Nanobody variants against a molybdopterin synthase sulfur carrier subunit

The target was the molybdopterin synthase sulfur carrier subunit from Chloroflexota.

Target sequence: MNLTVKLFATLKDKAQANQLVLELEQQLPTVQDLLSQIVVQNPSLASSMKSILVAVNHEFAFSEQILGPNDDIAIFPPVSGG

Starting nanobody, numbered sequentially along the chain: ELQLVESGGGLVQAGGSLTVSCAASGFTFSSHIMGWSRQAPGKERELVAGIGSRGGTLYADTVKGRFTISRDNAKNTLYLQMNSLKPEDTAMYYCARLHLSDDDSDDLAYWGQGTQVTVSG

The predicted pose of the binder on its target:
Amino acid sequence: MNLTVKLFATLKDKAQANQLVLELEQQLPTVQDLLSQIVVQNPSLASSMKSILVAVNHEFAFSEQILGPNDDIAIFPPVSGG
Amino acid sequence: ELQLVESGGGLVQAGGSLTVSCAASGFTFSSHIMGWSRQAPGKERELVAGIGSRGGTLYADTVKGRFTISRDNAKNTLYLQMNSLKPEDTAMYYCARLHLSDDDSDDLAYWGQGTQVTVSG
Repeated sequence: MNLTVKLFATLKDKAQANQLVLELEQQLPTVQDLLSQIVVQNPSLASSMKSILVAVNHEFAFSEQILGPNDDIAIFPPVSGG
Repeated sequence: ELQLVESGGGLVQAGGSLTVSCAASGFTFSSHIMGWSRQAPGKERELVAGIGSRGGTLYADTVKGRFTISRDNAKNTLYLQMNSLKPEDTAMYYCARLHLSDDDSDDLAYWGQGTQVTVSG
């Protein structure tokens, strides 16, 4: 399954991109599966994943939540000041 | 135009309670993730509570069990009820709308001007 993940705040700088396209082998991938694949493709994000927040379709998502190919997926750090 | 206006801050004794409010306008309030962040002098701004478009809530560990976020979509208003306040809760409290659109990735959030909460004692 191909998923597009939007990156925000410092994650954009760490990944040098505003979004990621990921290919997951699972037919029913979870948020946790997605985060694991993000680190595989983007090792520079590994330190951010412990505190990361995930939104799916404008709602906070949990690690076991199943993702669909048309989900609006965003990841962002806990909001910190500029 | 988009506006977030916080109110309800003030001085309160340790162990006390306070509710801060955020009046929102200029966007479809009910379709956005909303949150409260705070910034104490010399500290980084931190997210203390968030609420999704369908009402799912998130809390920082430092406030869990003491703070309650809520929203009234009919009034376009976000609330933070703060109980058992500690001096460490002293901060400027900011209402935030998370902006998670495809092409506008420069801003994670739109912030209000903030309301000061000071906990003495």

All structures and outcomes here were computed, and none was measured experimentally.

Round 1. The mutation was L108W, and predicted binding was about unchanged from the starting design, which remained the baseline. In CDR3, tryptophan kept leucine's packing against target Phe8 and Phe76 and added a hydrogen bond to the target's Pro77 backbone. New framework contacts appeared too, without any net benefit.

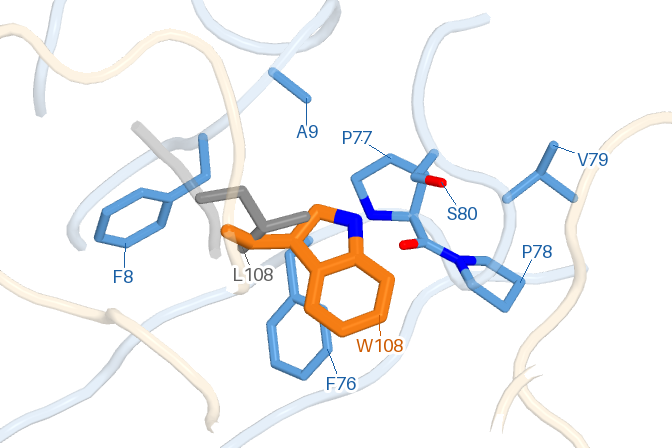
L108W beside target Phe8, Phe76 and Pro77, with the old side chain gray, the new one orange and target residues blue. Only one of the repeated predictions is pictured each time, with dashes for its possible hydrogen bonds; the discussion ignores those that don't recur across predictions.

Round 2. With R54Q, the nanobody was predicted to bind about as strongly as the baseline. This CDR2 residue lost its salt bridge to target Glu59 and its hydrogen bond to the target's Asn57 backbone, but kept its packing and backbone hydrogen bond with Glu59. The charge therefore seemed dispensable, though arginine stayed.

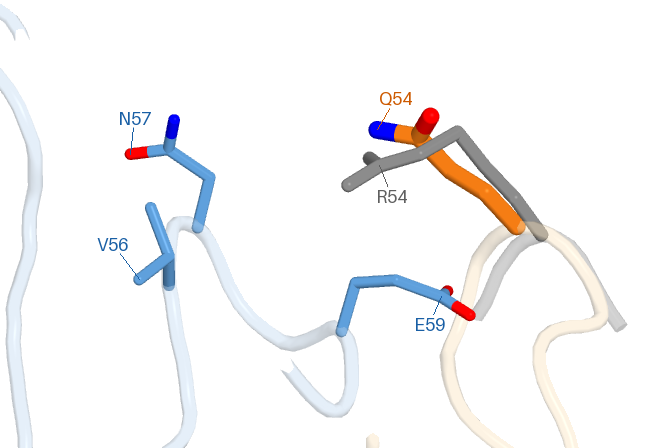
R54Q with target Asn57 and Glu59.

Round 3. Taken together, S53V/D102Q appeared to favor binding in the model and became the baseline. In CDR2, valine gave up serine's side-chain hydrogen bond to target His58 while keeping the packing and backbone bonds. In CDR3, Gln102 traded aspartate's salt bridge with target Lys6 for hydrogen bonds to target Thr4, Asp72 and Ile73. Neither mutation was tested alone, so the credit could not be divided.

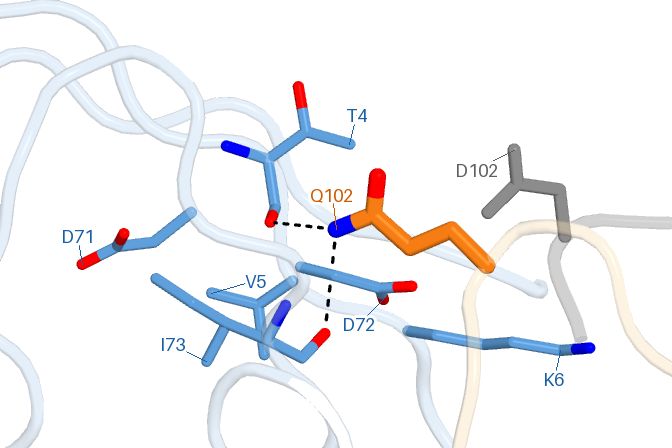
D102Q with target Thr4, Lys6, Asp72 and Ile73.

Round 4. When G52S was applied, predicted binding fell sharply, and the mutation was dropped. Gly52 in CDR2 had only grazed target His58, Glu59 and Phe60, and the serine variant could not be placed reliably. The loop may have run too close to the target to admit a side chain.

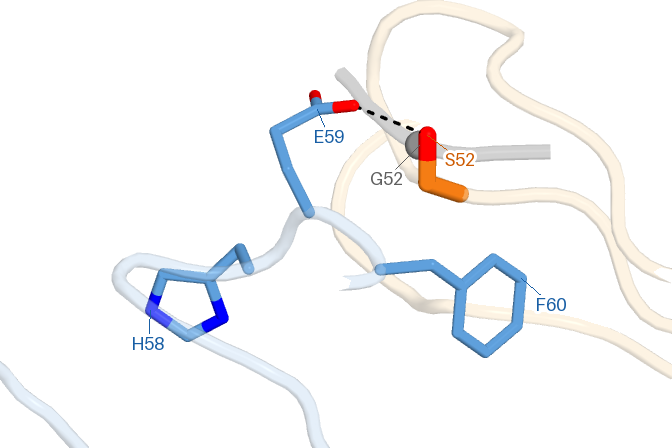
G52S with target His58, Glu59 and Phe60.

Round 5. For L98Y, the prediction was improved binding, and the mutation was carried forward. Leu98 in CDR3 had merely brushed target Phe60, whereas tyrosine packed against target Phe76 and hydrogen-bonded to the target's Pro78 backbone. A longer, hydroxyl-tipped ring plausibly suited that patch, although the pose also shifted and other contacts changed.

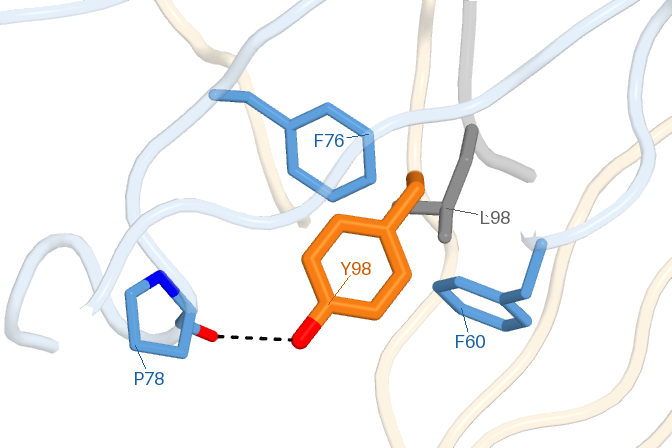
L98Y with target Phe60, Phe76 and Pro78.

Round 6. The G50W variant was predicted to bind far more weakly than the baseline and was set aside. Gly50 in CDR2 had hardly reached target Phe60. Tryptophan packed against target Leu53, but binder Leu47 and Tyr98 lost contacts with target Pro78, and binder Arg54 lost its salt bridge. The bulk probably disturbed the surrounding fit.

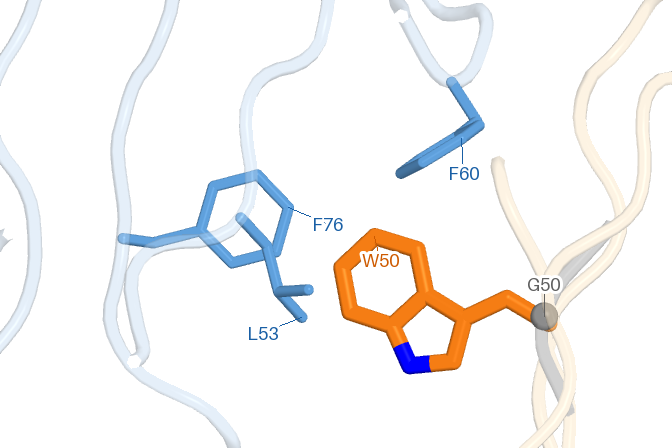
G50W with target Leu53, Phe60 and Phe76.

Round 7. On its own, V53I appeared neutral for predicted binding, so valine stayed. Isoleucine reproduced the CDR2 packing on target His58 and the backbone hydrogen bonds with target His58 and Glu59. Its extra carbon apparently offered little at a position held largely through the backbone.

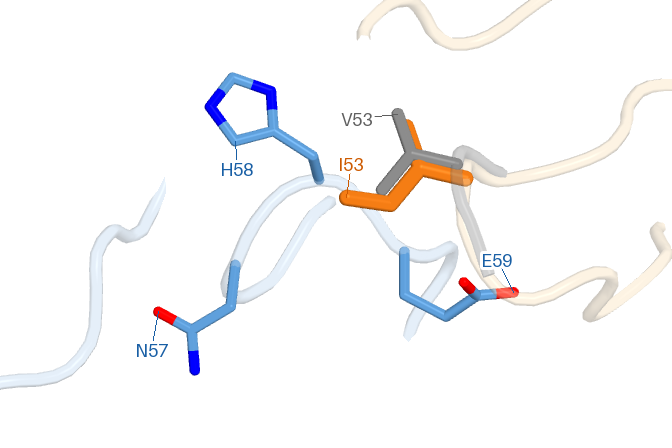
V53I with target Asn57, His58 and Glu59.

Round 8. With G52H applied, expected binding went down steeply, and glycine was retained. Where glycine had sat lightly against the target's His58 to Phe60 loop, histidine left no trustworthy binding pose. Since small serine had fared similarly, position 52 seemed to need glycine's size or backbone freedom.

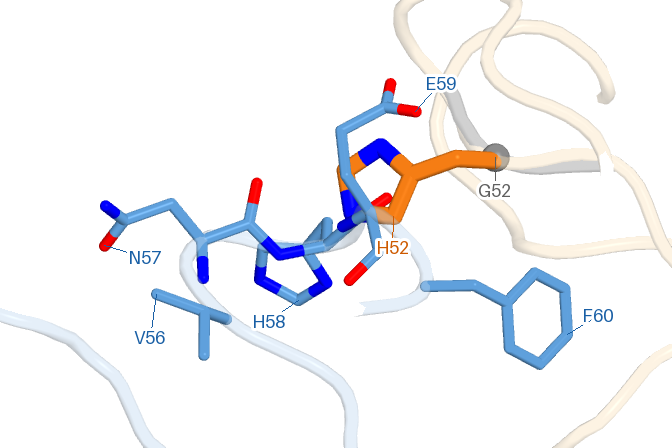
G52H laid onto the earlier design's pose, with target His58, Glu59 and Phe60.

Round 9. For G55A, the computed call was essentially unchanged binding, and the baseline stood. Both residues made only glancing contact from CDR2 with target Glu59. Binder Arg54 lost its salt bridge to that residue, again without evident cost.

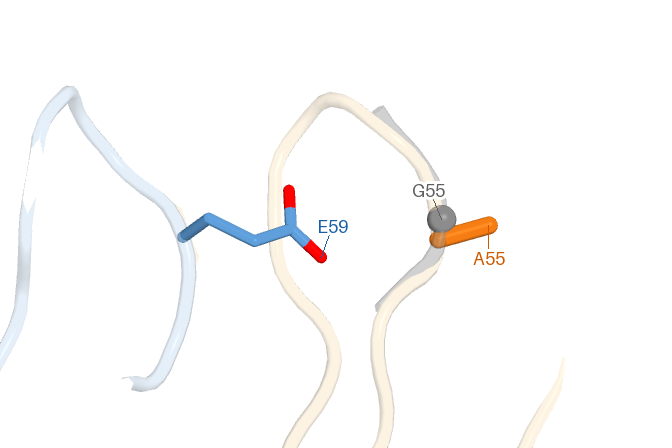
G55A with target Glu59.

Round 10. With L108F, the nanobody was predicted to bind more strongly, and it became the baseline. Leucine had packed against target Phe8, Ala9, Phe76 and Pro77, and phenylalanine kept all but Pro77. The ring may simply have fitted the target's aromatic patch better. Larger tryptophan had brought no gain, albeit in an earlier background.

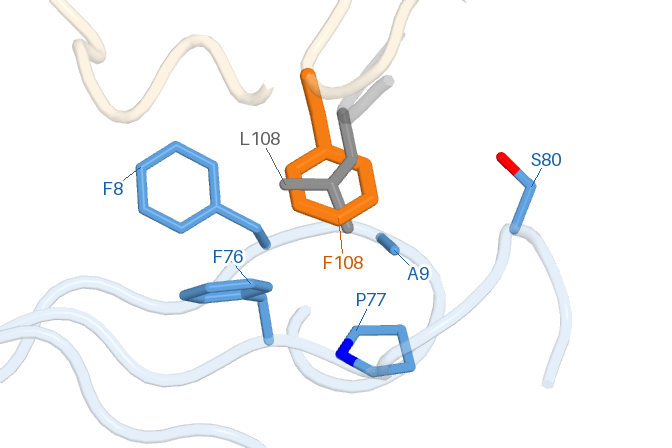
L108F with target Phe8, Ala9, Phe76 and Pro77.

Round 11. As a pair, S101D/F108A appeared to disfavor binding in the model and was rejected. Ser101 in CDR3 had only skimmed target Phe8, and aspartate put a negative charge near target Asp72. Binder Ala108 gave up the ring's packing on target Phe8, Ala9 and Phe76. Repulsion, lost packing or both could have been responsible.

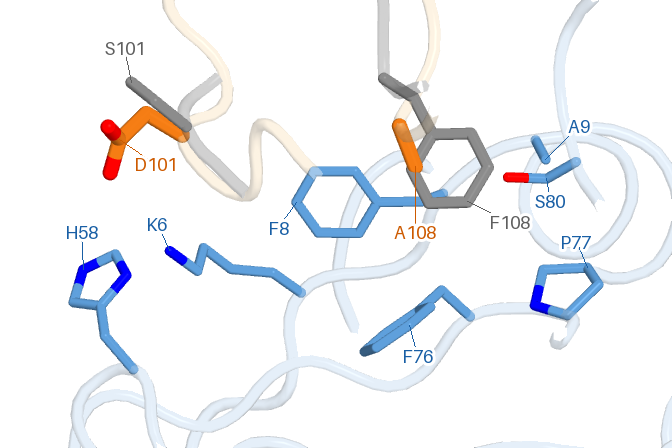
S101D/F108A with target Lys6, Phe8, Ala9 and Phe76.

Round 12. When G50F was applied, predicted binding dropped heavily, so glycine stayed. Unlike glycine, phenylalanine packed against target Leu53, Phe60 and Phe76, but the binder's framework Arg45 and Leu47 lost their packing on target Val79 and Leu53, respectively. As with tryptophan, a ring here seemed to gain contacts at its neighbors' expense.

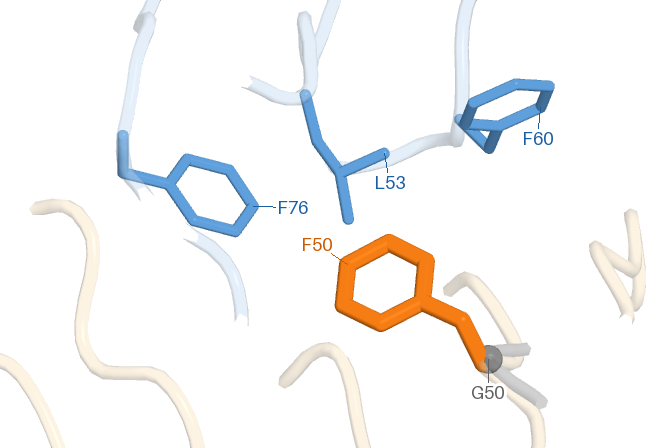
G50F with target Leu53, Phe60 and Phe76.

Round 13. The mutation was A109L, and predicted binding improved, making this the new baseline. Ala109 in CDR3 had scarcely met target Ser80, while leucine packed against target Val79 and Ser80. The longer nonpolar side chain likely covered surface beyond alanine's reach.

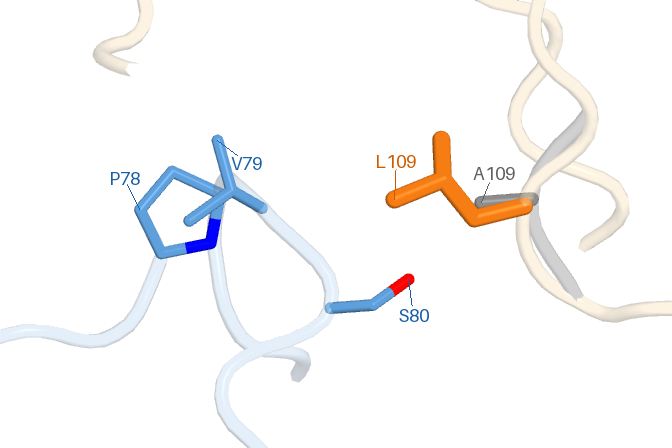
A109L with target Pro78, Val79 and Ser80.

Round 14. The L109M variant was expected to bind about as strongly as the baseline, and leucine was kept. Methionine lay against the same target residues, Val79 and Ser80, suggesting that nonpolar reach mattered more than exact shape.

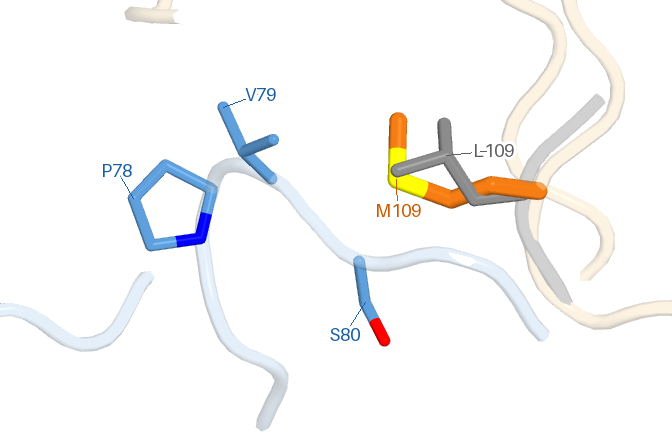
L109M with target Pro78, Val79 and Ser80.

Round 15. Together, Y98W/S101D appeared to weaken predicted binding and was not kept. Binder Trp98 still packed against target Phe76 but lost tyrosine's packing and hydrogen bond with target Pro78. Binder Asp101, like serine, made only marginal contact around target Lys6 and Phe8. Losing Pro78 was a plausible cause, but aspartate could not be excluded.

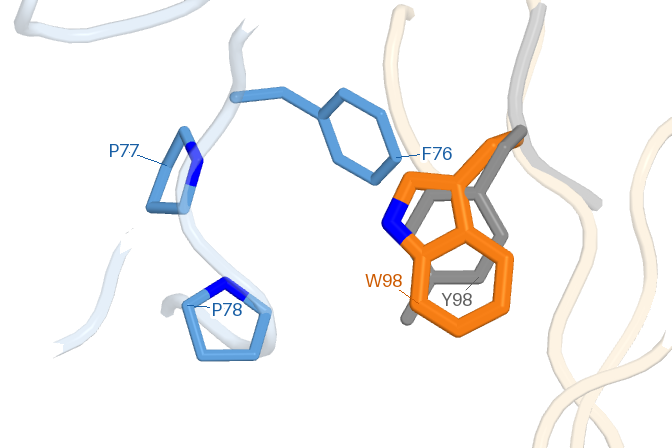
Y98W with target Phe76, Pro77 and Pro78.

Round 16. With F108G applied, computed binding fell far below the baseline, which stood. Phenylalanine had rested against target Phe8, Ala9, Phe76 and Pro77, whereas glycine held no lasting contact. A new salt bridge from binder Asp107 to target Lys12 apparently could not replace that hydrophobic packing.

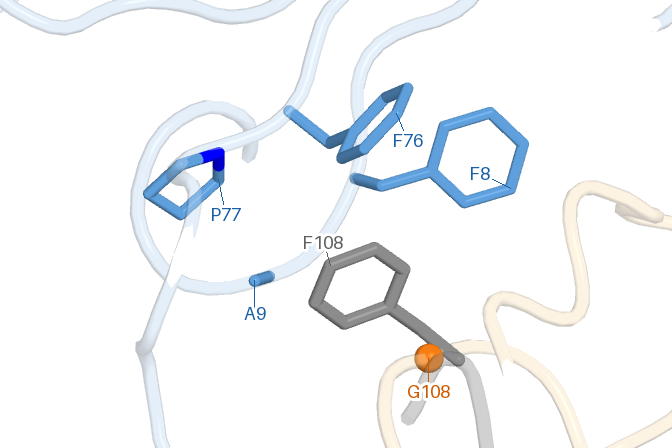
F108G with target Phe8, Ala9, Phe76 and Pro77.

The best design overall came from round 13 and carried S53V/L98Y/D102Q/L108F/A109L. It was predicted to bind far better than the start, with a confidently modelled interface.

Final sequence: ELQLVESGGGLVQAGGSLTVSCAASGFTFSSHIMGWSRQAPGKERELVAGIGVRGGTLYADTVKGRFTISRDNAKNTLYLQMNSLKPEDTAMYYCARYHLSQDDSDDFLYWGQGTQVTVSG

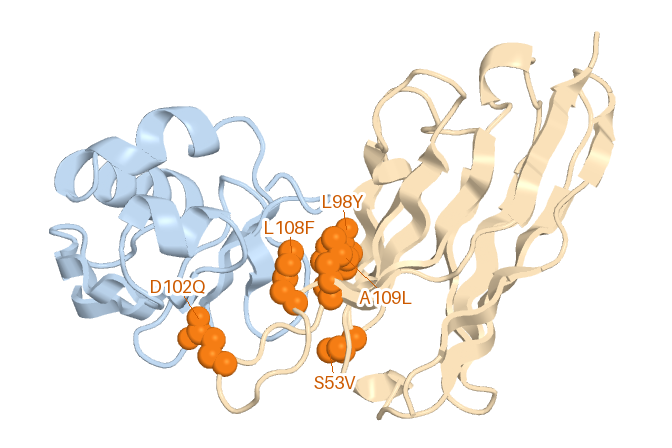
The final complex, with the target pale blue, the binder pale orange and side chains that differ from the start as orange spheres.

The predictions favored a CDR3 that covered the target's hydrophobic surface around Phe8 and Phe76 to Val79. That meant phenylalanine at binder position 108, tyrosine at 98 to combine packing with a hydrogen bond, and leucine or methionine at 109. Binder Gln102 ended up hydrogen-bonded to target Leu7, Asn18 and Gln19, though it was only introduced alongside Val53. Binder Ile33, Leu47, Leu58, Leu100 and Trp111 supplied further packing but were never varied.

At the target's His58 and Glu59, the predictions favored a close CDR2 backbone fit, with valine or isoleucine at binder position 53 and no apparent need for a positive charge at 54. They disfavored replacing binder Gly52, even with serine, putting large rings at 50, and removing the side chain at 108. Aspartate at 101 and tryptophan at 98 remained suspect, having appeared only in pairs that fared worse.